# Working Through Antibody Mutations Against the YhcG N-Terminal Domain-Containing Protein

The target is the bacterial YhcG N-terminal domain-containing protein.

Target sequence: MAKKSINILDKDYTRWVKELSTRYRKSQIKAAVKVNSEMLRYYWELGRDIVTKQAESKWGSGFMKNLSRDLKAQISSATCFSPTNILYMKNFYRPI

Starting binder, an antibody Fv (heavy and light chains, each numbered sequentially): VH: EVKLVESGGGLVQPGGSLKLSCATSGFTFSNHYMYWVRQNSEKRLEWVAFISSSGSKIFYADIVKGRFTISRDNAKNTLYLQMSRLKSEDTAMYYCTRVRLVKFDGFPTVRYLDDWGQGTLVTVSA VL: DIQMTQTTSSLSASLGDRVTISCRASQDILGRLNWYQQKPDGTVKLLIFYAYLLYSGVPSRFSGSGSGTDYSLTISNLEQEDIATYFCQQEYSRSITFGGGTKLEIL

A model of the two together, with the target as the first chain:
């Protein structure tokens, strides 16, 4: 059976499809914002832990590189644990 | 402890000038962007001006552009606002504020005003 | 400029209550909304940033929610120290703007 295009006379269908598309994009944006907020909370907590545990004093000057390596090994898909980005998490909690 | 202390407010006639100062301590002033924000008699908060950490980027609210000049002296840890050709609508409490810019790789930059001074009152009346 | 509207200018509640303060933006601001508290003495403090995130040292009875154009600040278990005016502020655009404020009074 040939599938014809929606004819131009069915403007209710076309309007509804546009509404569905708009709602989908709004839902995607809402989800992305919530994911971003949870990741910012995680970054703040990691930075807090580094400071409150006195991690650099306790585990030495190579701590940032070691933590970066070990987190990447535990979570192979993560791209946020460069030593520079971990330092940004510390500074997020305690601004210089 | 972060401290921001504004000064230089006062009573001035329309057309007059004032220079506000904001003395800062407790943080590395040269690493931070700064705003001036004002609060009018109706309690509305309005952004006035922005200056980047080096002073290389400066932006003004349209209503003050051409009349106000924001500047900073990183050696003295002090922010300034030079106000000229003052009008009655410039009457407000003027706050300096510290801007936090939070940036991570592959993540949108987030901004907020995490420290505010107590303000300095500017009154413009005939 | 992006207009920020807080339709409730004044709000009264009792100690221990839960209150919600609303803020509407004139366009989608993608969660780029901050909340500030101004005490009666004029002192201003950040409460919430990025619509949801509690600033350091802010009590957990404060929370933020919303998306798109509609955002809210919720204060649970209301305390005497919560007497203040609350302002929303968007940072979506370079020209930041504030809501008109909601004054909270405790009966």
């Amino acid at each position: 059976m040939a599938k014809k295009s929606i004819n131009i006379l069915d403007k209710d269908y076309t309007r509804w499809v546009k509404e569905l598309s708009t709602r989908y994009r709004k839902s995607q944006i809402k989800a992305a914002v919530k994911v971003n907020s949870e990741m910012l909370r995680y970054y703040w907590e990691l930075g807090r832990d580094i400071v409150t545990k006195q991690a650099e004093s306790k585990w030495g000057s190579g701590f940032m590189k070691n933590l970066s390596r070990d987190l990447k090994a535990q979570i192979s898909s993560a791209t946020c644990f460069s030593p520079t980005n971990i330092l940004y998490m510390k500074n997020f909690y305690r601004p210089i | 402890e972060v401290k921001l202390v504004e000064s230089g407010g006062g009573l001035v006639q329309p057309g007059g000038s004032l220079k506000l100062s904001c003395a800062t301590s407790g943080f590395t002033f040269s690493n931070h962007y700064m705003y001036w924000v004002r609060q009018n008699s109706e309690k509305r908060l309005e952004w006035v001006a922005f200056i980047s950490s080096s002073g290389s980027k400066i932006f003004y609210a349209d209503i003050v552009k051409g009349r106000f000049t924001i500047s900073r002296d990183n050696a003295k840890n002090t922010l300034y606002l030079q106000m000229s050709r003052l009008k009655s609508e410039d009457t407000a409490m003027y706050y300096c504020t510290r801007v936090r810019l939070v940036k991570f790789d592959g993540f949108p930059t987030v901004r907020y005003l995490d420290d505010w001074g107590q303000g300095t009152l500017v009154t413009v009346s005939a | 400029d992006i207009q920020m509207t807080q339709t409730t200018s004044s709000l009264s509640a009792s100690l221990g209550d839960r209150v919600t303060i609303s803020c509407r933006a004139s366009q989608d601001i993608l969660g780029r909304l901050n909340w500030y508290q101004q005490k009666p003495d004029g002192t201003v403090k950040l409460l919430i940033f990025y619509a949801y995130l509690l600033y350091s040292g802010v009590p957990s009875r404060f929370s933020g929610s919303g998306s798109g154009t509609d955002y809210s600040l919720t204060i649970s278990n209301l305390e005497q120290e919560d007497i203040a005016t609350y302002f929303c502020q968007q940072e979506y655009s370079r020209s930041i703007t504030f809501g008109g404020g909601t004054k909270l009074e405790i009966l």

All structures and outcomes here are computed, not measured: each effect reported rests on how a structure prediction model scores the interface.

## Step 1: CDR-H3 and CDR-L2

Is heavy Phe107His/heavy Pro108Asn/light Leu53Tyr tolerated without loss of affinity? The first two mutations sit in CDR-H3, the third in CDR-L2. The baseline is the starting binder.

Result: No, predicted affinity falls far below the baseline, which stays as it is. In the baseline, heavy Phe107 packs against target Asn36 and Leu40, while light Leu53 covers target Ser37, Leu40 and Arg41. Heavy Pro108 only grazes Asn36. The variant gets no reliable modelled placement, so its new contacts cannot be read. One plausible factor is that His107 puts a more polar ring beside greasy Leu40, but the three mutations are not separated.

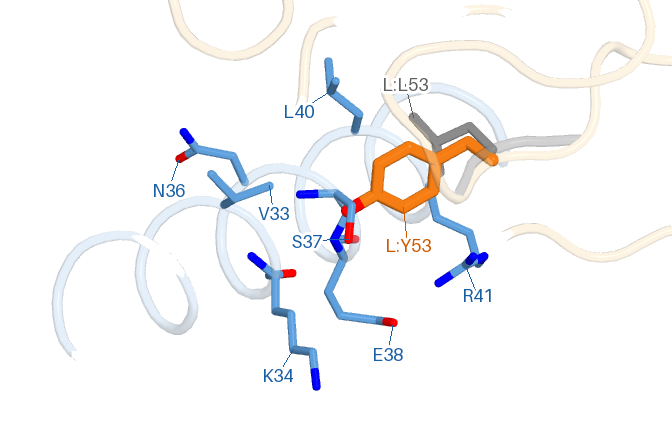
Close-up of light Leu53Tyr, with the old side chain in gray, the new one in orange and target residues including Ser37, Leu40 and Arg41 in blue, the variant being laid onto the earlier design's pose. Dashes in these pictures mark polar contacts in a single prediction; only those that persist from model to model count as bonds in the text.

## Step 2: CDR-H1 and CDR-H3

Judge the heavy Thr28Ser/heavy Arg100Tyr/heavy Lys103Thr variant: does binding to the target drop? Residue 28 is in CDR-H1; the other two are in CDR-H3.

Result: Yes, predicted binding drops, plainly though not drastically, and the baseline is kept. There, heavy Thr28 rests on target Ile96, heavy Arg100 packs on target Pro95, and heavy Lys103 makes slight contact with target Tyr88. The variant's own contacts are not modelled with confidence. Two of the mutations remove a positive charge, which may matter, but the contacts do not show which change is responsible.

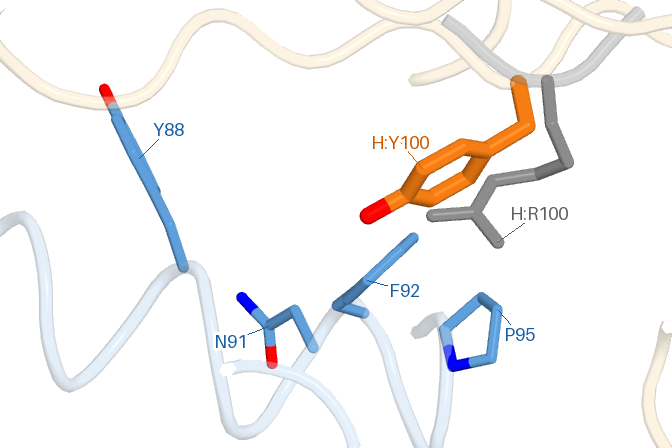
Close-up of heavy Arg100Tyr with target residues Tyr88, Asn91, Phe92 and Pro95.

## Step 3: CDR-H3, CDR-L1 and the light framework

I need a binder at least as good as the baseline. Does the heavy Tyr112Asn/light Asp28Trp/light Phe49Gln variant clear that bar? These residues lie in CDR-H3, CDR-L1 and the light-chain framework.

Result: No, it is predicted to fall far short, and nothing is carried forward. In the baseline, light Phe49 packs on target Phe92, heavy Tyr112 touches that same residue lightly, and light Asp28 brushes target Ile29. No dependable pose emerges for the variant. Two aromatic side chains near Phe92 become polar amides, a likely poor trade, although the bulky Trp28 could also contribute.

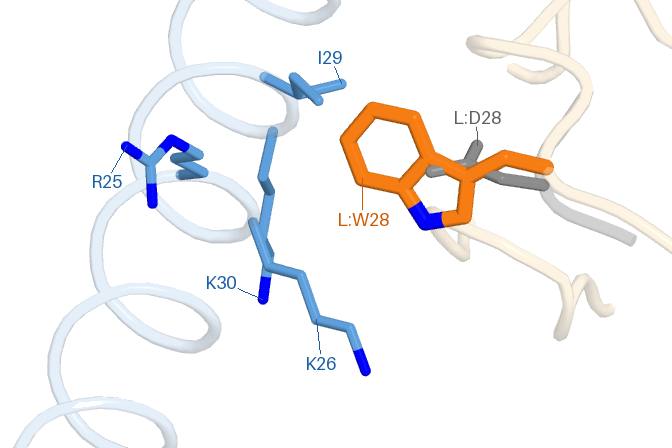
Close-up of light Asp28Trp near target residues Arg25, Lys26, Ile29 and Lys30, with the variant laid onto the earlier design's pose.

## Step 4: CDR-L1 and CDR-L2

In a hypothetical where the baseline acquires light Leu30Lys/light Leu53Phe/light Ser56Asp, which direction would binding move? Residue 30 is in CDR-L1; 53 and 56 are in CDR-L2.

Result: Upward, according to the prediction, and all three mutations join the baseline. Light Leu53 had packed on target Ser37, Leu40 and Arg41; Phe53 gives up Ser37, keeps the other two and adds target Trp44 and Phe92. Light Asp56 now packs on Trp44, which Ser56 only grazed. Light Lys30 loses the old packing on target Ile29 and lightly meets Val33. Elsewhere, heavy Val110 gains Leu40 while light Tyr50 loses Val33. The larger aromatic ring at 53 probably helps, but the gain belongs to the set.

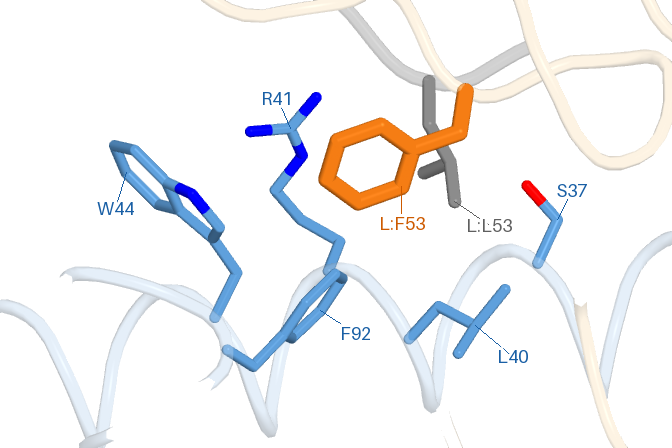
Close-up of light Leu53Phe with target residues Ser37, Leu40, Arg41, Trp44 and Phe92.

## Step 5: CDR-H3 and CDR-L2

Is heavy Phe107Tyr/heavy Asp114Ser/light Tyr52Phe tolerated without loss of affinity? The heavy-chain residues are in CDR-H3 and light Tyr52 is in CDR-L2.

Result: No, a large loss is predicted, so the baseline from step 4 stands. In it, heavy Phe107 packs on target Asn36 and Leu40, and light Tyr52 on target Val33, Lys34 and Ser37. Heavy Asp114 has no lasting target contact. The variant's pose is too uncertain to compare. The mutations add a hydroxyl at 107 and remove one at 52; either could disturb the local fit, and this step cannot say which does.

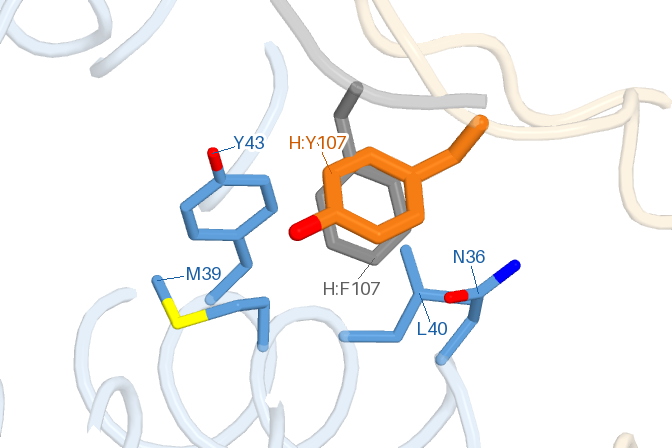
Close-up of heavy Phe107Tyr with target residues Asn36, Met39, Leu40 and Tyr43.

## Step 6: CDR-H3, CDR-L1 and CDR-L2

Judge the heavy Pro108Ile/light Gly31Asp/light Tyr50Phe variant: does binding to the target drop? The positions belong to CDR-H3, CDR-L1 and CDR-L2, in that order.

Result: Yes, it is predicted to drop sharply, and the baseline is unchanged. There are new contacts: heavy Ile108 packs on target Leu40, light Asp31 forms a salt bridge with target Lys34 and a hydrogen bond to Ser37, and light Asp56 reaches target Arg94 and Pro95. Yet the binder shifts. Heavy Phe107 loses Asn36 and Leu40, light Tyr52 loses Val33, and light Phe50 keeps Ser37 and Leu40 but not the packing or hydrogen bond to Asn36. Phe has no hydroxyl, which likely explains that missing bond, if not the whole decline.

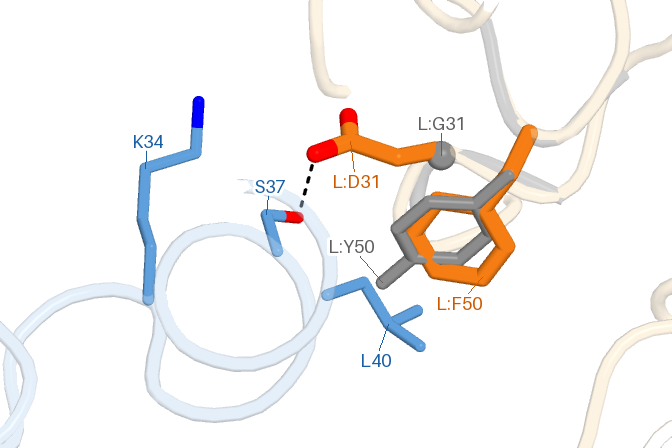
Close-up of light Tyr50Phe and light Gly31Asp with target residues Lys34, Ser37 and Leu40, the old binder being laid onto the new pose.

## Step 7: CDR-H3 and CDR-L2

I need a binder at least as good as the baseline. Does the heavy Phe107Glu/heavy Tyr112Thr/light Tyr52Phe variant clear that bar? Two positions are in CDR-H3 and one is in CDR-L2.

Result: No, the prediction puts it far below, and the baseline remains. Heavy Phe107 contributes packing on target Asn36 and Leu40, heavy Tyr112 a light touch on target Phe92, and light Tyr52 packing on target Val33, Lys34 and Ser37. What replaces these contacts is unresolved. A negative charge at 107 is probably unwelcome beside hydrophobic Leu40, though it is not tested alone.

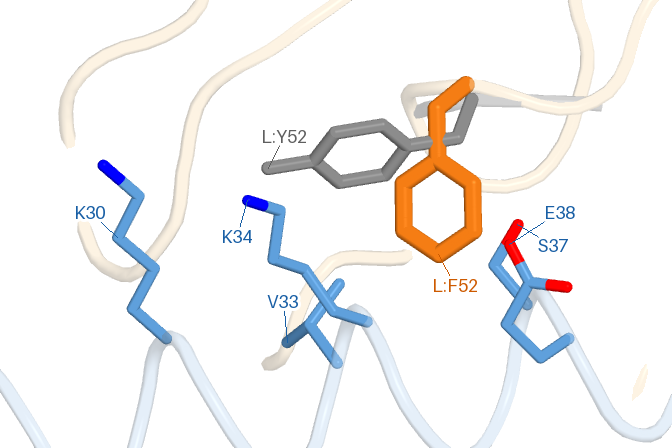
Close-up of light Tyr52Phe near target residues Lys30, Val33, Lys34, Ser37 and Glu38, with the variant laid onto the earlier design's pose.

## Step 8: CDR-H3, the light framework and CDR-L2

In a hypothetical where the baseline acquires heavy Asp105Asn/light Phe49Thr/light Tyr52Glu, which direction would binding move? These are a CDR-H3, a framework and a CDR-L2 position.

Result: Downward, and by a wide margin in the prediction; none of the three is kept. Heavy Asp105 hydrogen-bonds to target Ser82, while its backbone bonds to target Asn85. Light Phe49 packs on target Phe92, and light Tyr52 on Val33, Lys34 and Ser37. The model offers no trustworthy pose for the replacements. Losing the aromatic ring at 49 plausibly weakens the contact with Phe92, but the other two changes may count as much.

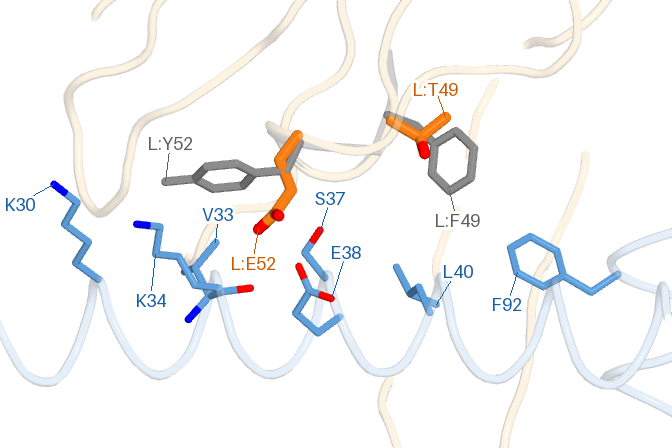
Close-up of light Tyr52Glu and light Phe49Thr near target residues including Val33, Lys34, Ser37 and Phe92, with the variant laid onto the earlier design's pose.

## Step 9: CDR-H3 and CDR-L1

Is heavy Arg98Lys/heavy Asp105Glu/light Asp28Val tolerated without loss of affinity? The heavy-chain mutations are in CDR-H3 and the light-chain one is in CDR-L1.

Result: Yes, and predicted affinity even improves, so all three enter the baseline. The contacts hardly change. Heavy Glu105 keeps the hydrogen bond to target Ser82, the backbone hydrogen bond to target Asn85 and the packing there. Light Val28, like Asp28, barely meets target Ile29, and heavy residue 98 has no lasting target contact before or after. Glu preserves the negative charge of Asp, which fits its acceptance, but the contacts do not explain the gain.

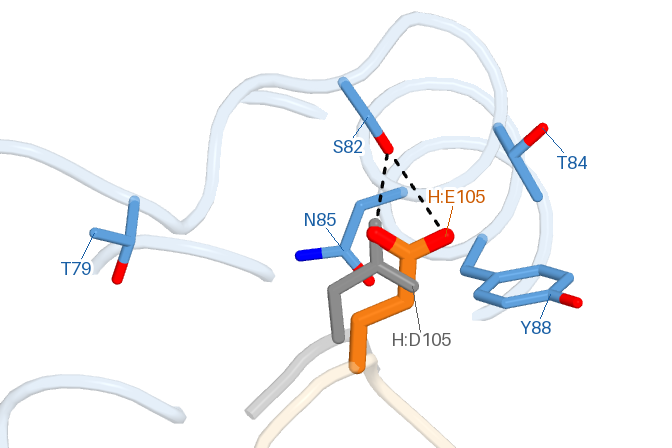
Close-up of heavy Asp105Glu with target residues Thr79, Ser82, Thr84, Asn85 and Tyr88.

## Step 10: CDR-H3 and CDR-L2

Judge the heavy Phe104Leu/light Leu54Ile/light Asp56Phe variant: does binding to the target drop? The first mutation is in CDR-H3, the others in CDR-L2.

Result: Yes, a steep drop is predicted, and the step 9 baseline holds. Heavy Phe104 packs on target Leu40, Tyr43, Asn85, Tyr88, Met89 and Phe92; Leu104 loses Leu40 and Asn85. Light Phe56 trades Trp44 for target Tyr93, Arg94 and Pro95, and light residue 54 makes only slight contact either way. The pose moves, costing light Tyr50 its hydrogen bond to Asn36 and its packing on Asn36 and Ser37. New contacts from heavy Lys103 to Tyr88 and light Tyr55 to Pro95 do not compensate. Leu is smaller than Phe, which probably leaves the 104 site less well filled.

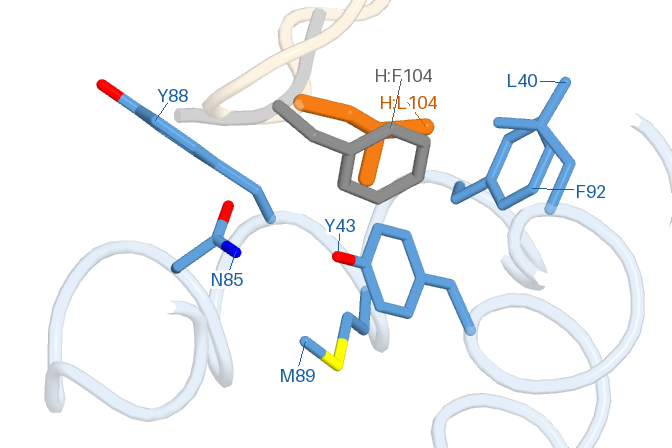
Close-up of heavy Phe104Leu with target residues Leu40, Tyr43, Asn85, Tyr88, Met89 and Phe92.

## Step 11: CDR-H3 and CDR-L2

I need a binder at least as good as the baseline. Does the heavy Phe104Ile/light Tyr52Phe/light Leu54Ala variant clear that bar? Residue 104 is in CDR-H3; 52 and 54 are in CDR-L2.

Result: No, it is predicted to miss by a long way, and the baseline is retained. At stake are the six-residue packing of heavy Phe104, the contacts of light Tyr52 with target Val33, Lys34 and Ser37, and a faint touch of light Leu54 on target Arg41. The variant's pose is unreliable. Ile, lacking an aromatic ring, may fill the space around 104 poorly, though the effect is shared among three mutations.

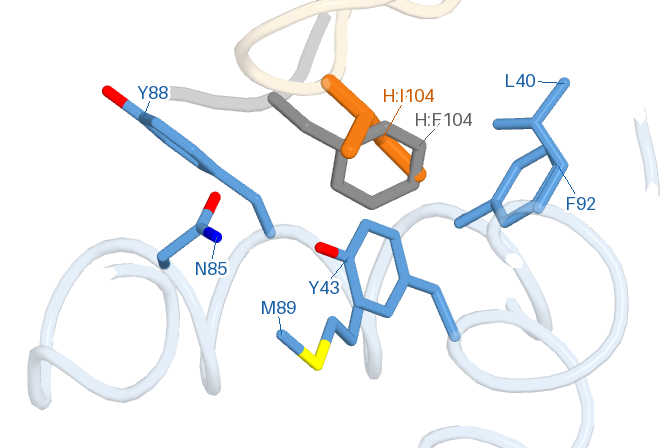
Close-up of heavy Phe104Ile with target residues Leu40, Tyr43, Asn85, Tyr88, Met89 and Phe92.

## Step 12: CDR-H3 and CDR-L2

In a hypothetical where the baseline acquires heavy Arg100Asn/heavy Tyr112Trp/light Phe53Pro, which direction would binding move? The heavy-chain positions are in CDR-H3, the light-chain one in CDR-L2.

Result: Downward, with a large predicted loss, and the baseline does not change. Heavy Asn100 no longer holds target Pro95. Light Pro53 packs only on Ser37, whereas Phe53 covers Leu40, Arg41, Trp44 and Phe92. Against that, heavy Trp112 packs more firmly on Phe92, and the backbone of light Tyr50 gains a hydrogen bond to Ser37. The smaller, non-aromatic Pro53 likely accounts for some of the lost coverage.

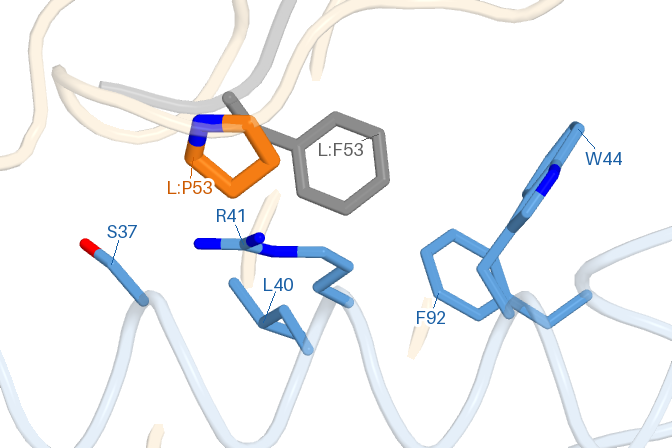
Close-up of light Phe53Pro with target residues Ser37, Leu40, Arg41, Trp44 and Phe92.

## Step 13: CDR-H3

Is heavy Lys103Tyr/heavy Glu105Asp/heavy Phe107Tyr tolerated without loss of affinity? All three lie in CDR-H3.

Result: No, predicted affinity is largely lost, and the baseline survives intact. Its heavy Glu105 bonds to target Ser82 and Asn85, heavy Phe107 packs on Asn36 and Leu40, and heavy Lys103 skims Tyr88. No firm pose is available for the variant. Asp105 served in earlier baselines, so that reversal alone seems an unlikely cause of so large a fall; the contacts do not settle the matter.

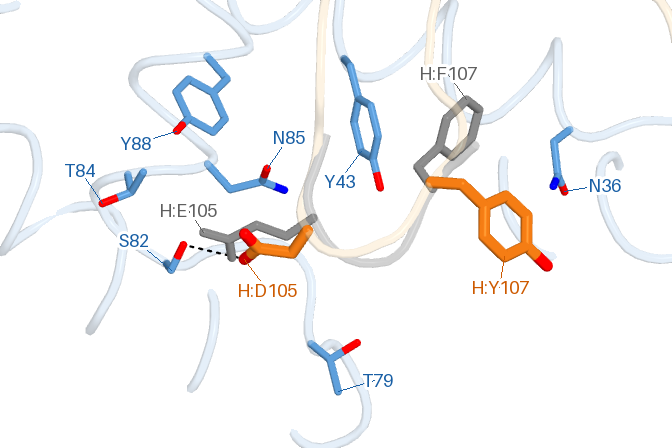
Close-up of heavy Glu105Asp and heavy Phe107Tyr with target residues including Asn36, Ser82, Asn85 and Tyr88.

## Step 14: CDR-H3 and CDR-L1

Judge the heavy Arg100Tyr/heavy Phe104Trp/light Gly31Asp variant: does binding to the target drop? Two mutations are in CDR-H3 and one is in CDR-L1.

Result: Yes, far down in the prediction, so the baseline stays put. Heavy Arg100 packs on target Pro95, heavy Phe104 fills its six-residue site, and light Gly31 lightly touches Val33. The new arrangement is not confidently modelled. Trp is aromatic but larger than Phe, so the 104 site may lack room for it.

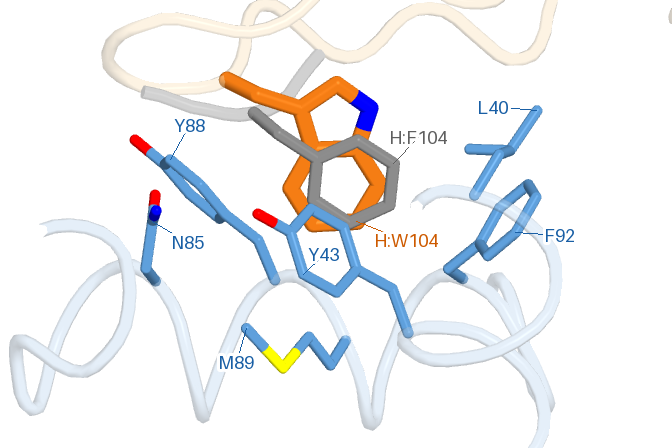
Close-up of heavy Phe104Trp with target residues Leu40, Tyr43, Asn85, Tyr88, Met89 and Phe92.

## Step 15: CDR-H3 and CDR-L2

I need a binder at least as good as the baseline. Does the heavy Phe104Ser/heavy Phe107Met/light Tyr50Leu variant clear that bar? The first two positions are in CDR-H3, the last in CDR-L2.

Result: No, it is predicted to fall far short. The baseline relies on heavy Phe104 and Phe107 for packing, and on light Tyr50 for contacts with target Val33, Asn36, Ser37 and Leu40, including a hydrogen bond to Asn36. The variant has no dependable pose. Replacing three aromatic side chains, one with small, polar Ser, probably strips away much of the packing.

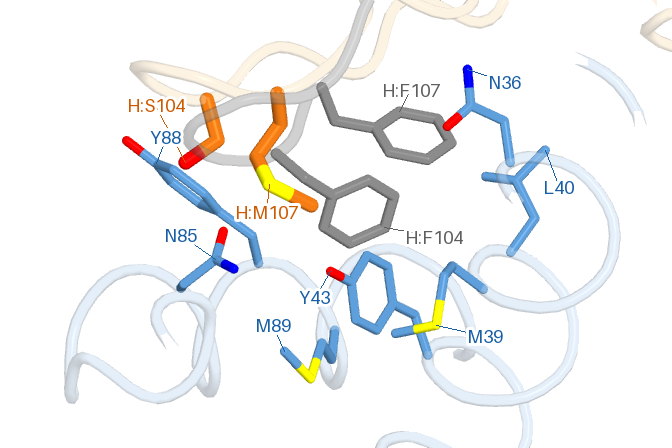
Close-up of heavy Phe104Ser and heavy Phe107Met near target residues including Asn36, Leu40, Tyr43, Tyr88 and Met89, with the variant laid onto the earlier design's pose.

## The final design

The best design overall is the step 9 baseline: the starting binder plus light Leu30Lys/light Leu53Phe/light Ser56Asp and heavy Arg98Lys/heavy Asp105Glu/light Asp28Val. It is predicted to be far better than the start, with moderate confidence in its interface.

Final binder, heavy and light chains: VH: EVKLVESGGGLVQPGGSLKLSCATSGFTFSNHYMYWVRQNSEKRLEWVAFISSSGSKIFYADIVKGRFTISRDNAKNTLYLQMSRLKSEDTAMYYCTKVRLVKFEGFPTVRYLDDWGQGTLVTVSA VL: DIQMTQTTSSLSASLGDRVTISCRASQVIKGRLNWYQQKPDGTVKLLIFYAYFLYDGVPSRFSGSGSGTDYSLTISNLEQEDIATYFCQQEYSRSITFGGGTKLEIL

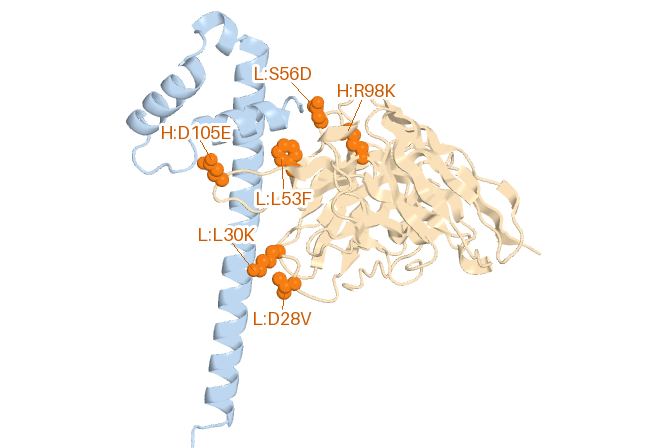
The whole final complex, with the target in pale blue, the binder in pale orange and the side chains that differ from the start as orange spheres.

## What this target wants from a binder

The predictions favor an aromatic core against the target's helices. Heavy Phe104 is the centerpiece: Leu, Ile, Trp and Ser all appear in much weaker variants, which suggests a site matched to Phe in size and character. Heavy Phe107 also looks worth keeping, since His, Tyr, Glu and Met each feature in large losses.

On the light chain, keep Tyr50, whose hydrogen bond to target Asn36 neither Phe nor Leu can replace through its side chain. Keep Tyr52 and Phe49 too. At 53, Phe is favored for its reach across Leu40, Arg41, Trp44 and Phe92; variants with Tyr or Pro there do badly.

At the edges, charge is useful. An acidic residue at heavy 105 meets Ser82 and Asn85, with Glu in the best design and Asn in a much weaker one. Arg at heavy 100 holds Pro95, and Asp at light 56 sits by Trp44.

Avoid polar or charged substitutions in the aromatic core, and do not judge a variant by its new contacts alone: step 6 gains salt bridges and still falls. Because every step combines mutations, these are leanings for each position, not isolated proofs.